Minibinder mutants against a pentatricopeptide repeat protein from Phaseolus angularis

Target, pentatricopeptide repeat-containing protein (possibly one domain of it): MRVSVTVRGVVRGRGYHGRWSVESECQGKAKGNASSWNSLLRMHSTHGLPQSVLRCFASFLNSGHSPDQFTFAITLSACAKLHNVELGRAVHCCIIKRGLQSASFCHGALIHLYANSYSLTSARTLFDAAPSPHLHPVSWTSLISGYVQAGLPQQALHVFDKIRTTVSPASFPLLDPVALVFKFFMN
Starting minibinder, 67 residues: MENMTRDEKRDYLVEQYSIFYGGDPEEIYEHLAVINPGAEPDENLTLRENFDRFTDEQLAFYVKGFQ

Backbone model:
């Protein structure tokens, strides 16, 4: 079956315990630098294993290495996938304590977390506080999607218009407000 | 801005979006389709193959957004 092909597509050799594979990979990175740990977290994330991401993040913190913006972004995405906004808020506090709240990957991941957790006011506050003209695509796509799912198309269109006013004129043809109106109002 | 080739831009986007959406191309393209309906995903293609359908202008636009 196609689900069984996933096992074939993962080069495991003879070990077939899903839990075993995850634990083995996490433990193998105990002495790596932050870049090596981020690669392991990313691997679990791209394979749709958010609980494994969180376990690896805990191991990373115990290693004594400092998380960077990519570490937090991957971890927040796992929190969002698991609908664990409480853990996400704790990670948010860690980001603030390290002064990383304006780092683009943290900013995008936080908005994604809050928009998917029905905390749209928190997501909007973070979006509006962004100091840079280069808004992270995940930030604005997540916020627009959250407003559409909440039945707030006027708020979604306001975010869309803000993005259009912050991009260069050469990029305007890529953003089509008529198509956006049809998608929102044809739901 | 870096002088990235088209293939480098595509691979960069695959990596960045995989960070946020756990390698689920359907979720990624739901968000992109909100903004640019002309880039609607093909569910029968991989994420890499779907980004190969983007114009050079679209690839550059999204790459710039991550930088």
């Amino acid at each position: 079956m196609r689900v069984s092909v996933t096992v074939r597509g993962v080069v495991r050799g003879r070990g077939y315990h899903g839990r075993w594979s995850v634990e083995s990979e996490c433990q193998g990175k105990a002495k790596g630098n932050a870049s090596s740990w981020n690669s392991l977290l990313r691997m679990h994330s791209t394979h749709g294993l958010p609980q494994s991401v969180l376990r690896c993040f805990a191991s990373f913190l115990n290693s004594g290495h400092s998380p960077d913006q990519f570490t937090f972004a991957i971890t927040l995405s796992a929190c969002a996938k698991l609908h664990n906004v409480e853990l996400g808020r704790a990670v948010h506090c860690c980001i603030i304590k390290r002064g990383l709240q304006s780092a683009s990957f943290c900013h995008g991941a936080l908005i994604h977390l809050y928009a998917n957790s029905y905390s749209l006011t928190s997501a909007r506050t973070l979006f509006d506080a962004a100091p840079s003209p280069h808004l992270h695509p995940v930030s604005w796509t997540s916020l627009i999607s959250g407003y559409v799912q909440a039945g707030l198309p006027q708020q979604a269109l306001h975010v869309f218009d803000k993005i259009r006013t912050t991009v260069s004129p050469a990029s305007f043809p890529l953003l089509d407000p008529v198509a956006l109106v049809f998608k929102f109002f044809m739901n | 801005m870096e002088n990235m080739t088209r293939d480098e831009k595509r691979d960069y986007l695959v990596e960045q979006y995989s960070i946020f959406y756990g390698g689920d191309p359907e979720e990624i393209y739901e968000h992109l389709a909100v903004i640019n309906p002309g880039a609607e995903p093909d569910e029968n293609l991989t994420l890499r193959e779907n980004f190969d359908r983007f114009t050079d202008e679209q690839l550059a636009f999204y790459v710039k957004g991550f930088q």

Pentatricopeptide repeat proteins are built from repeated pairs of helices, and many bind RNA. Every structure described here is a computer model, and every statement about stronger or weaker binding comes from a computed prediction, not a measurement.

The site is mostly helical. Its greasy and aromatic part includes target residues A73, F105, A109, W140, F172 and F184, and charged R42 and K81 lie among the helices around it. In the starting model, binder helix 1 placed F20 against A73, F105, G108, A109, H136 and V138, while E15 made a salt bridge with R42. On helix 2, E27 paired with K81, and H31, V34 and I35 lay along T141, W140 and their neighbors. On helix 4, F61 met W140, V167 and S171, and F66 met F105, H136, P137 and V138. This design was the first template.

The first mutant carried Q16→S, on helix 1, and was predicted to strengthen binding, so it became the template. Q16 had packed on target F105, and the shorter S16 still did. Around it, Y17 gained V138, I19 gained F70 and the F66 backbone gained a hydrogen bond to S104, while H31 lost S142 and V34 lost I144. A smaller polar residue was evidently tolerated beside F105, but the contacts don't settle why it helped.

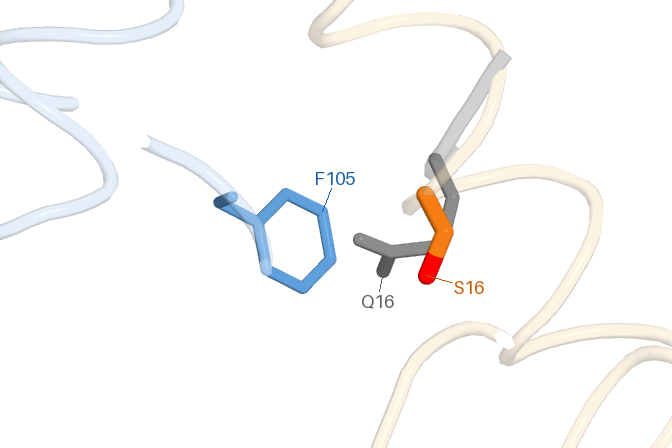
Close-up of Q16→S beside target F105, with the old side chain in gray, the new one in orange and the target in blue. The close-ups each come from a single predicted structure, whose polar contacts are dashed; the description keeps to bonds found in a majority of the models.

The next mutant combined Y21→W (helix 1) + Y62→M (helix 4). Predicted binding was essentially unchanged, and the template stayed. W21 kept its packing on target H112 and added V138 and a hydrogen bond to H112. M62 only grazed P137, where Y62 had packed, and E27 lost its salt bridge with K81. The gains at one end may have offset the losses elsewhere, though the pair can't be separated.

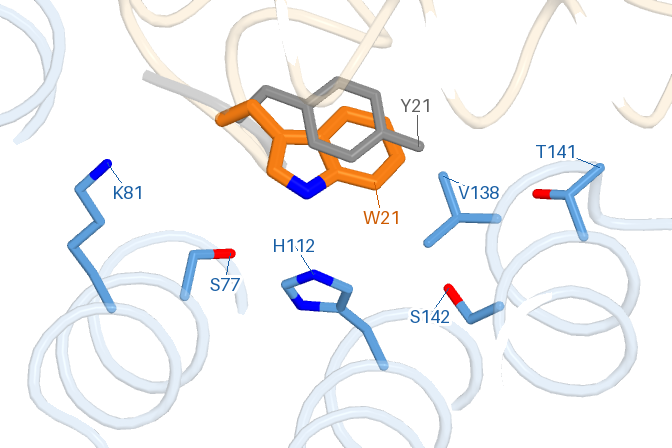
Close-up of Y21→W near target H112, V138, T141 and S142.

F20→W (helix 1) + G23→H (the loop after it) was predicted to weaken binding greatly, and the template was kept. F20 had sat among target F105, G108, A109, H136 and V138, with G23 just brushing S45 and T46. The mutant had no reliable modelled placement, so its contacts can't be read. The larger tryptophan may have been too big for F20's place, but the histidine came with it.

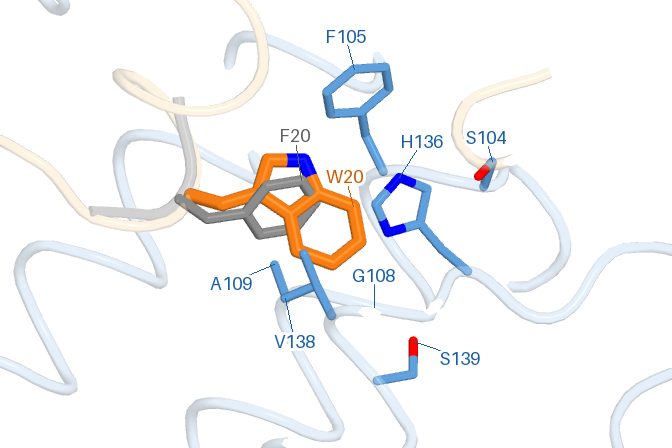
Close-up of F20→W near target F105, G108, A109, H136 and V138.

The mutant with G23→D + N36→G + P37→L + F61→V was predicted to weaken binding, leaving the template in place. Positions 23, 36 and 37 had little or no contact with the target before or after. V61, on helix 4, still touched S171 and F172, but Y62 and F66 both lost P137, and the F66 backbone lost its bond to S104. Valine offers less greasy surface than phenylalanine, which may have contributed; four substitutions together prevent a firmer statement.

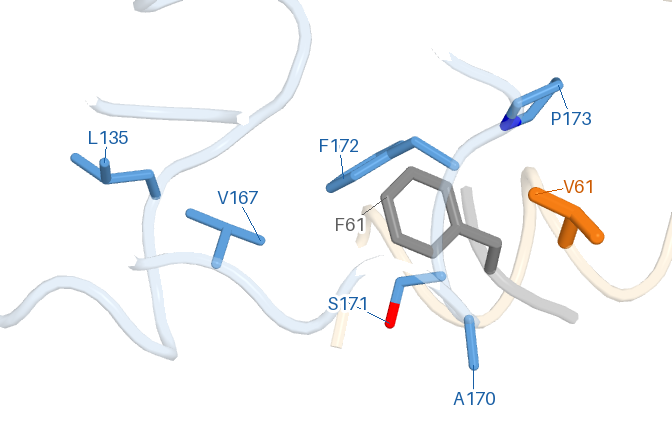
Close-up of F61→V near target V167, S171, F172 and P173.

I35→V (helix 2) + F66→L (helix 4) was also predicted to weaken binding, and was not carried forward. V35 swapped contact with target T141 for W140. The larger change was at 66, where the phenylalanine had packed on F105, H136, P137 and V138 and the leucine held only H136. Losing an aromatic ring from this greasy patch is a plausible cause, with the change at 35 as a possible contributor.

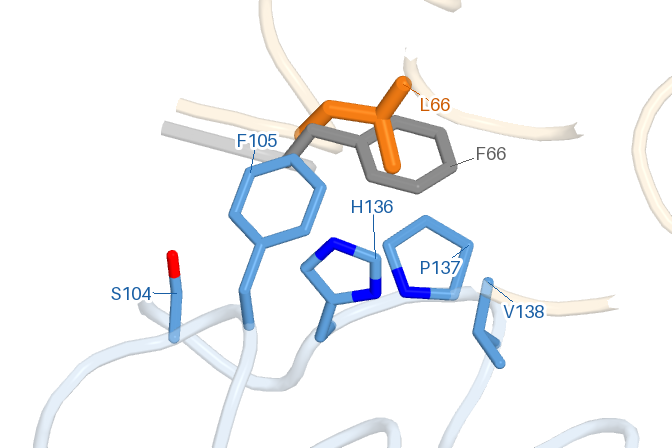
Close-up of F66→L near target F105, H136, P137 and V138.

Y17→F + H31→L + A33→Y + P37→W was predicted to strengthen binding, and this mutant became the template. F17, on helix 1, kept V138 and added P137. On helix 2, L31 kept T141 but lost P137 and a hydrogen bond, while Y33 reached target L180, K183 and F184, where A33 had touched nothing. In the following loop, W37 packed on F160, I163, R164, V167 and F172, where P37 had been idle. The added greasy and aromatic contact probably helped, but no single substitution can be credited.

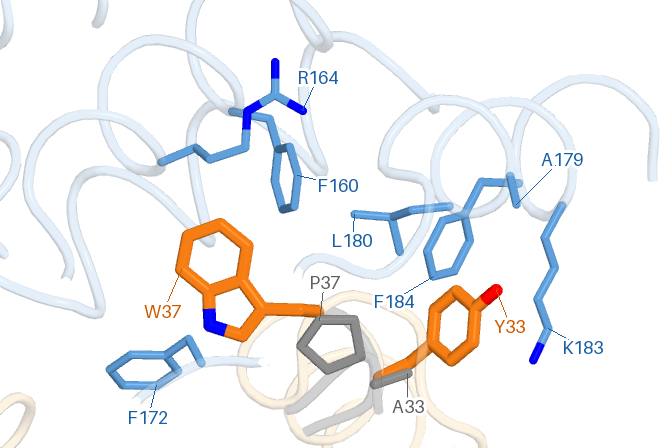
Close-up of P37→W and A33→Y, with the old binder laid onto the new pose, near target F160, F172, L180, K183 and F184.

With G22→Y + Y33→W + I35→H + E57→Q, binding was predicted to weaken, so the template stood. Y22 made many new contacts, among them target S45, P50, S77 and K81. In exchange, W33 kept only K183, Q57 gave up S171 for a bond to the backbone of A170, and Y21 lost V138 and its bond to T141. H35 packed on W140. New contact at the 22 end apparently did not make up for what was lost elsewhere.

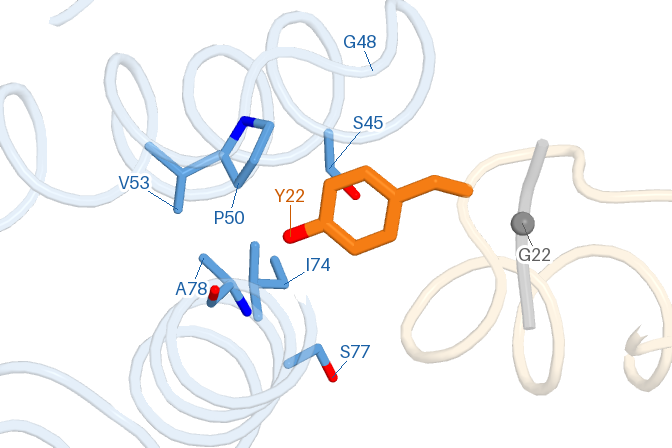
Close-up of G22→Y near target S45, G48, P50, S77 and A78.

F20→L + F61→L + Y62→S + F66→V was predicted to weaken binding greatly, and the template was retained. The four aromatics had covered target A73, F105, A109, H112, P137, V138, W140, V167 and F172. The mutant again had no dependable modelled placement. Stripping four rings from one greasy face is a likely reason, though the share of each is unknown.

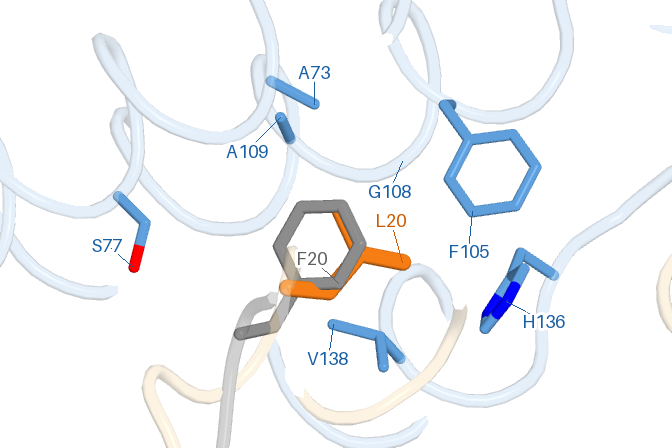
Close-up of F20→L near target A73, F105, A109, H136 and V138.

Y62→W, on helix 4, was tested alone and was predicted to weaken binding greatly; the template did not change. W62 still packed on target P137 and W140 but lost F172, and W37 lost R164. The larger ring system may fit this spot poorly, yet such modest contact changes do not account for so large a drop.

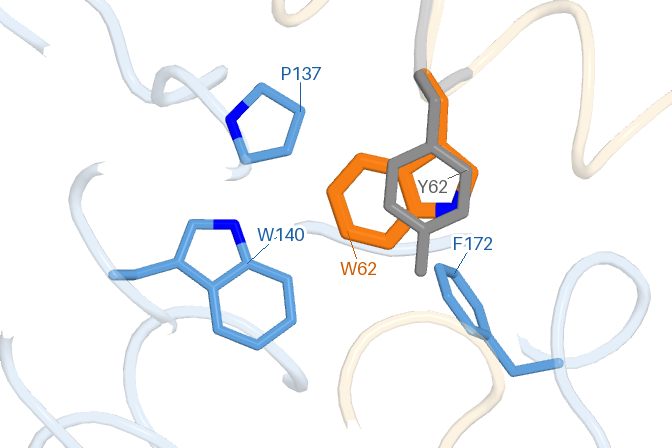
Close-up of Y62→W near target P137, W140 and F172.

E30→M + I35→S, both on helix 2, was predicted to weaken binding, and the template remained. M30 kept target F184 and added S145. S35 lost the light touch that I35 had on W140 and T141. On helix 1, I19 lost I74 and its backbone bond to S77, and F20 lost H112. Small, polar serine is a poorer partner for W140 than isoleucine, which may be part of the answer.

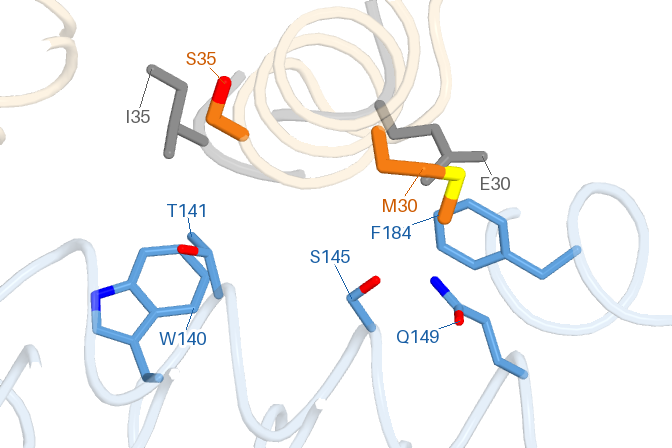
Close-up of E30→M and I35→S near target W140, T141, S145 and F184.

Y33→A + W37→L left predicted binding about level, so the template was kept. A33 still reached target F184 but lost L180 and K183. L37 left the W37 site around F160 and F172 for L174 and L175. E27 gained a hydrogen bond to H112. Leucine is still greasy enough for this surface, which may explain why the loss of two large rings cost so little.

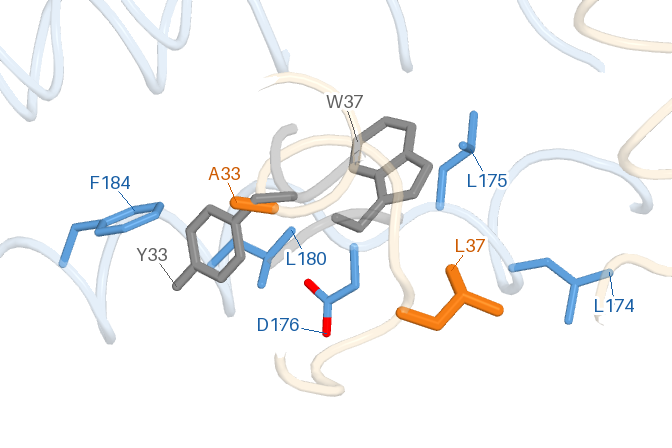
Close-up of W37→L and Y33→A, with the old binder laid onto the new pose, near target L174, L175, L180 and F184.

E15→D + E30→Y + I35→T + N36→D was predicted to weaken binding greatly, and the template stayed as it was. Before the change, the E15 backbone bonded to target R42, E30 packed on F184, and I35 and N36 made only glancing contacts. The mutant's placement was too uncertain to interpret, so the contacts offer no explanation and no substitution can be singled out.

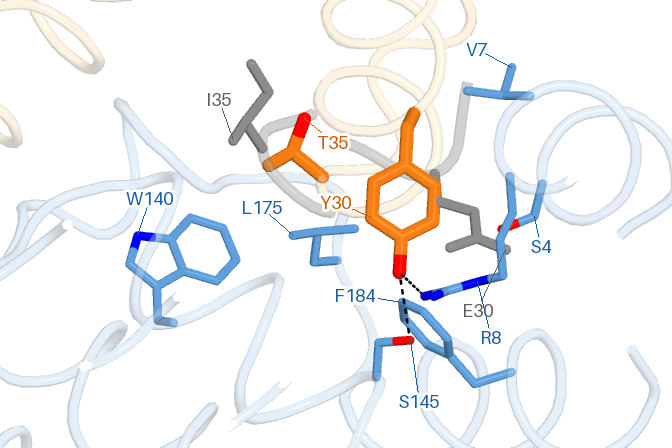
Close-up of E30→Y and I35→T near target W140, S145, L175 and F184.

The mutant with G23→D + N50→D was predicted to strengthen binding and became the template. D23 only brushed target T46, and position 50, on helix 3, touched nothing before or after. Nearby, S18 gained a hydrogen bond to R42 and the F20 backbone gained one to S77, while I19 exchanged A73 and I74 for F70. Neither new charge made a clear contact, so the gain is not explained.

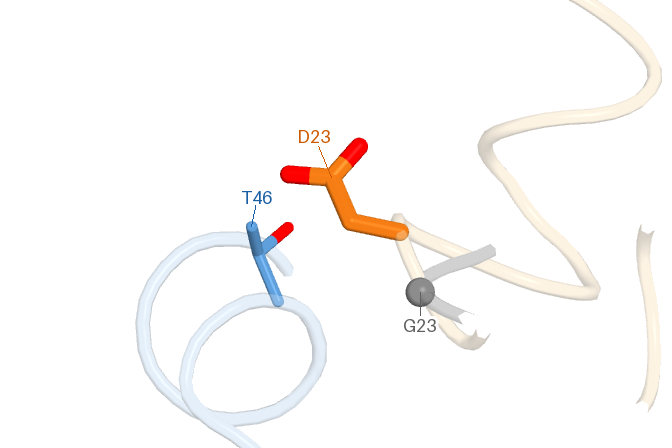
Close-up of G23→D near target T46.

E15→Q, on helix 1, was tested alone. It was predicted to weaken binding, and the template was unchanged. E15 had formed a salt bridge with target R42; Q15 merely brushed it. E27 also lost its bond to H112. The likeliest reason is the lost charge, since glutamine is similar in size but neutral.

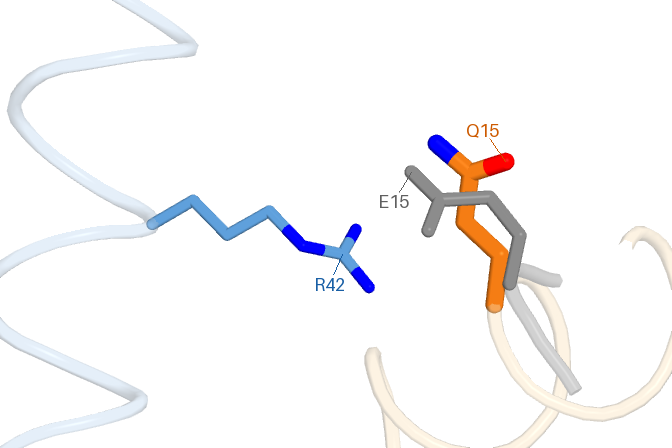
Close-up of E15→Q near target R42.

E15→Q + D23→L + G38→Q + A39→Y was predicted to weaken binding greatly, and was set aside. The binder shifted on the target. Q15 no longer met R42, and the bond from the G38 backbone to N187 vanished. L23 found new packing on H112 and V138, but F17 lost P137. The drop was larger than for E15→Q alone, so the other three probably added to it, in unknown proportion.

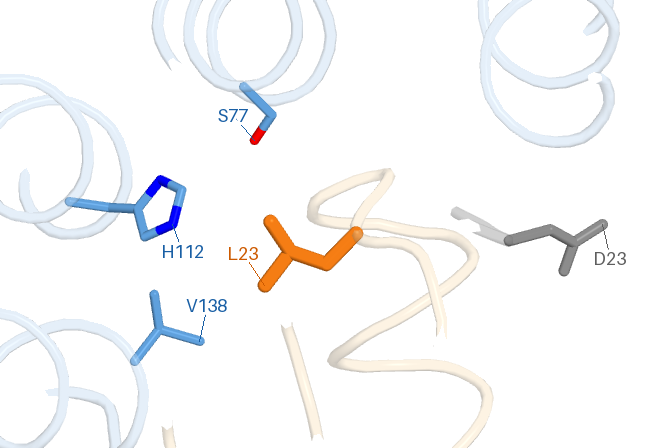
Close-up of D23→L, with the old binder laid onto the new pose, near target S77, H112 and V138.

E15→Q + Q67→E was predicted to weaken binding, and the template was retained. Q15 again only brushed target R42. At the far end of the chain, E67 barely met S104. S18 lost its bond to R42, and D24 lost its salt bridge with K81. The missing charge at 15 again offers a simple reason, and the new one at 67 did not compensate.

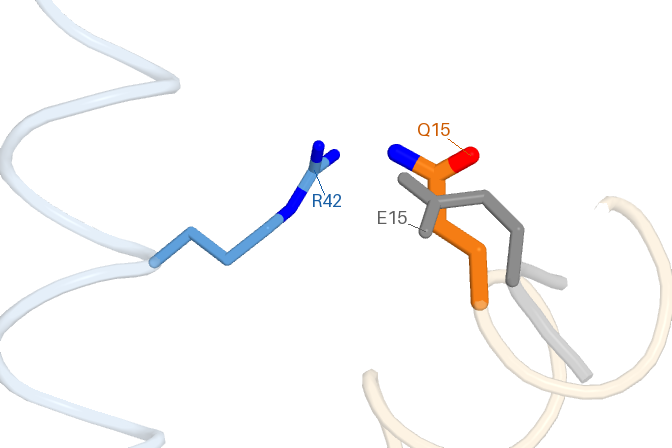
Close-up of E15→Q near target R42.

E30→R + Y33→R, on helix 2, was predicted to strengthen binding, and this mutant became the template. R30 kept the hydrogen bond to target Q149 and also packed on it. R33 bonded to the backbone of K183 and kept F184, though it lost N187. Long, polar side chains may suit this mixed edge, but the two were not tested apart.

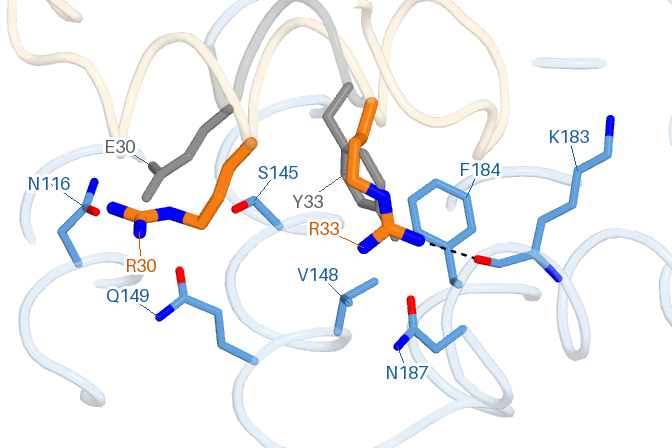
Close-up of Y33→R and E30→R near target Q149, K183, F184 and N187.

E15→V + F17→L + E27→D + A39→T was predicted to weaken binding greatly, so the template was kept. The binder shifted again. V15 only brushed target R42, L17 lost P137 and V138, and D27 no longer reached H112, while T39 touched K183 as lightly as A39 had. Uncharged valine cannot pair with R42, a probable part of the loss; the rest cannot be divided up.

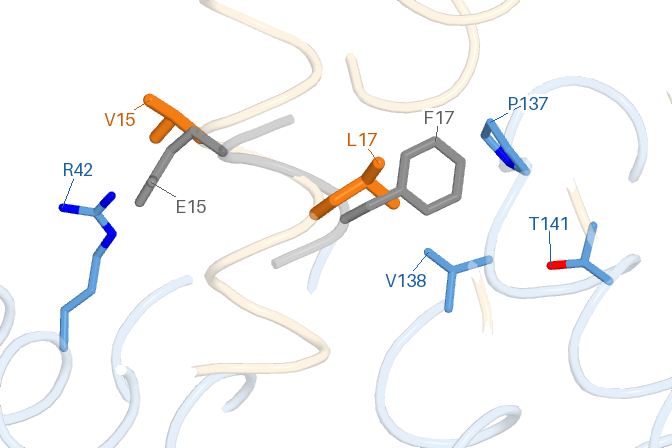
Close-up of E15→V and F17→L near target R42, P137 and V138.

The best design overall was therefore the E30→R + Y33→R mutant. Relative to the start it carries Q16→S + Y17→F + G23→D + E30→R + H31→L + A33→R + P37→W + N50→D, and it is predicted to bind far more strongly.

Best design: MENMTRDEKRDYLVESFSIFYGDDPEEIYRLLRVINWGAEPDENLTLREDFDRFTDEQLAFYVKGFQ

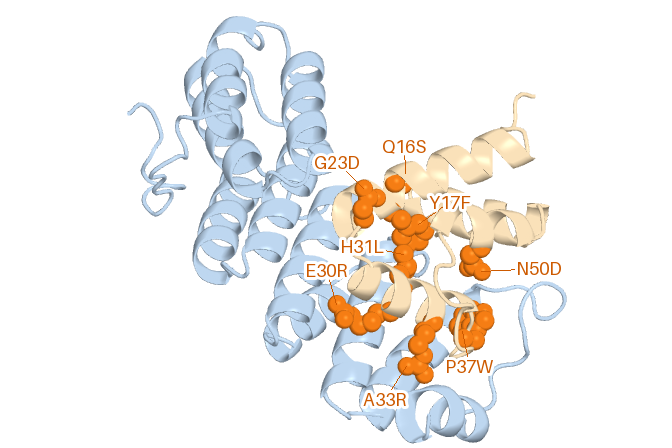
The whole final complex, with the target in pale blue, the binder in pale orange and the side chains that differ from the start as orange spheres.

For this target, the predictions favor a binder with an aromatic core and a negative charge at one edge. The clearest single lesson is E15: a glutamate facing target R42 is favored, and neutral glutamine was predicted to be weaker every time it appeared. Y62, against P137, W140 and F172, is best not enlarged to tryptophan; methionine there, paired with Y21→W, was neutral in an earlier template. Phenylalanine is favored at 20, among A73, F105, A109, H112, H136 and V138, and at 66, against F105, H136, P137 and V138. Every replacement tried at either position was predicted to be weaker, though always alongside other changes. F61, facing V167 and F172, follows the same pattern.

Helix 2 is favored with a greasy residue at 31 over T141 and long polar ones at 30 and 33, near Q149, K183 and F184. Position 33 looks tolerant, and a greasy residue at 37 seems sufficient, as tryptophan and leucine came out level when Y33→A accompanied the leucine. Replacements of I35 all fell in weaker mutants, but never alone. Aspartate at 23 appeared in both a stronger and a weaker mutant, so its value depends on context or on its companions. The predictions advise against trimming the aromatic core, removing the charge at 15, or counting on new contacts at the rim, such as those of Y22, to repay losses elsewhere.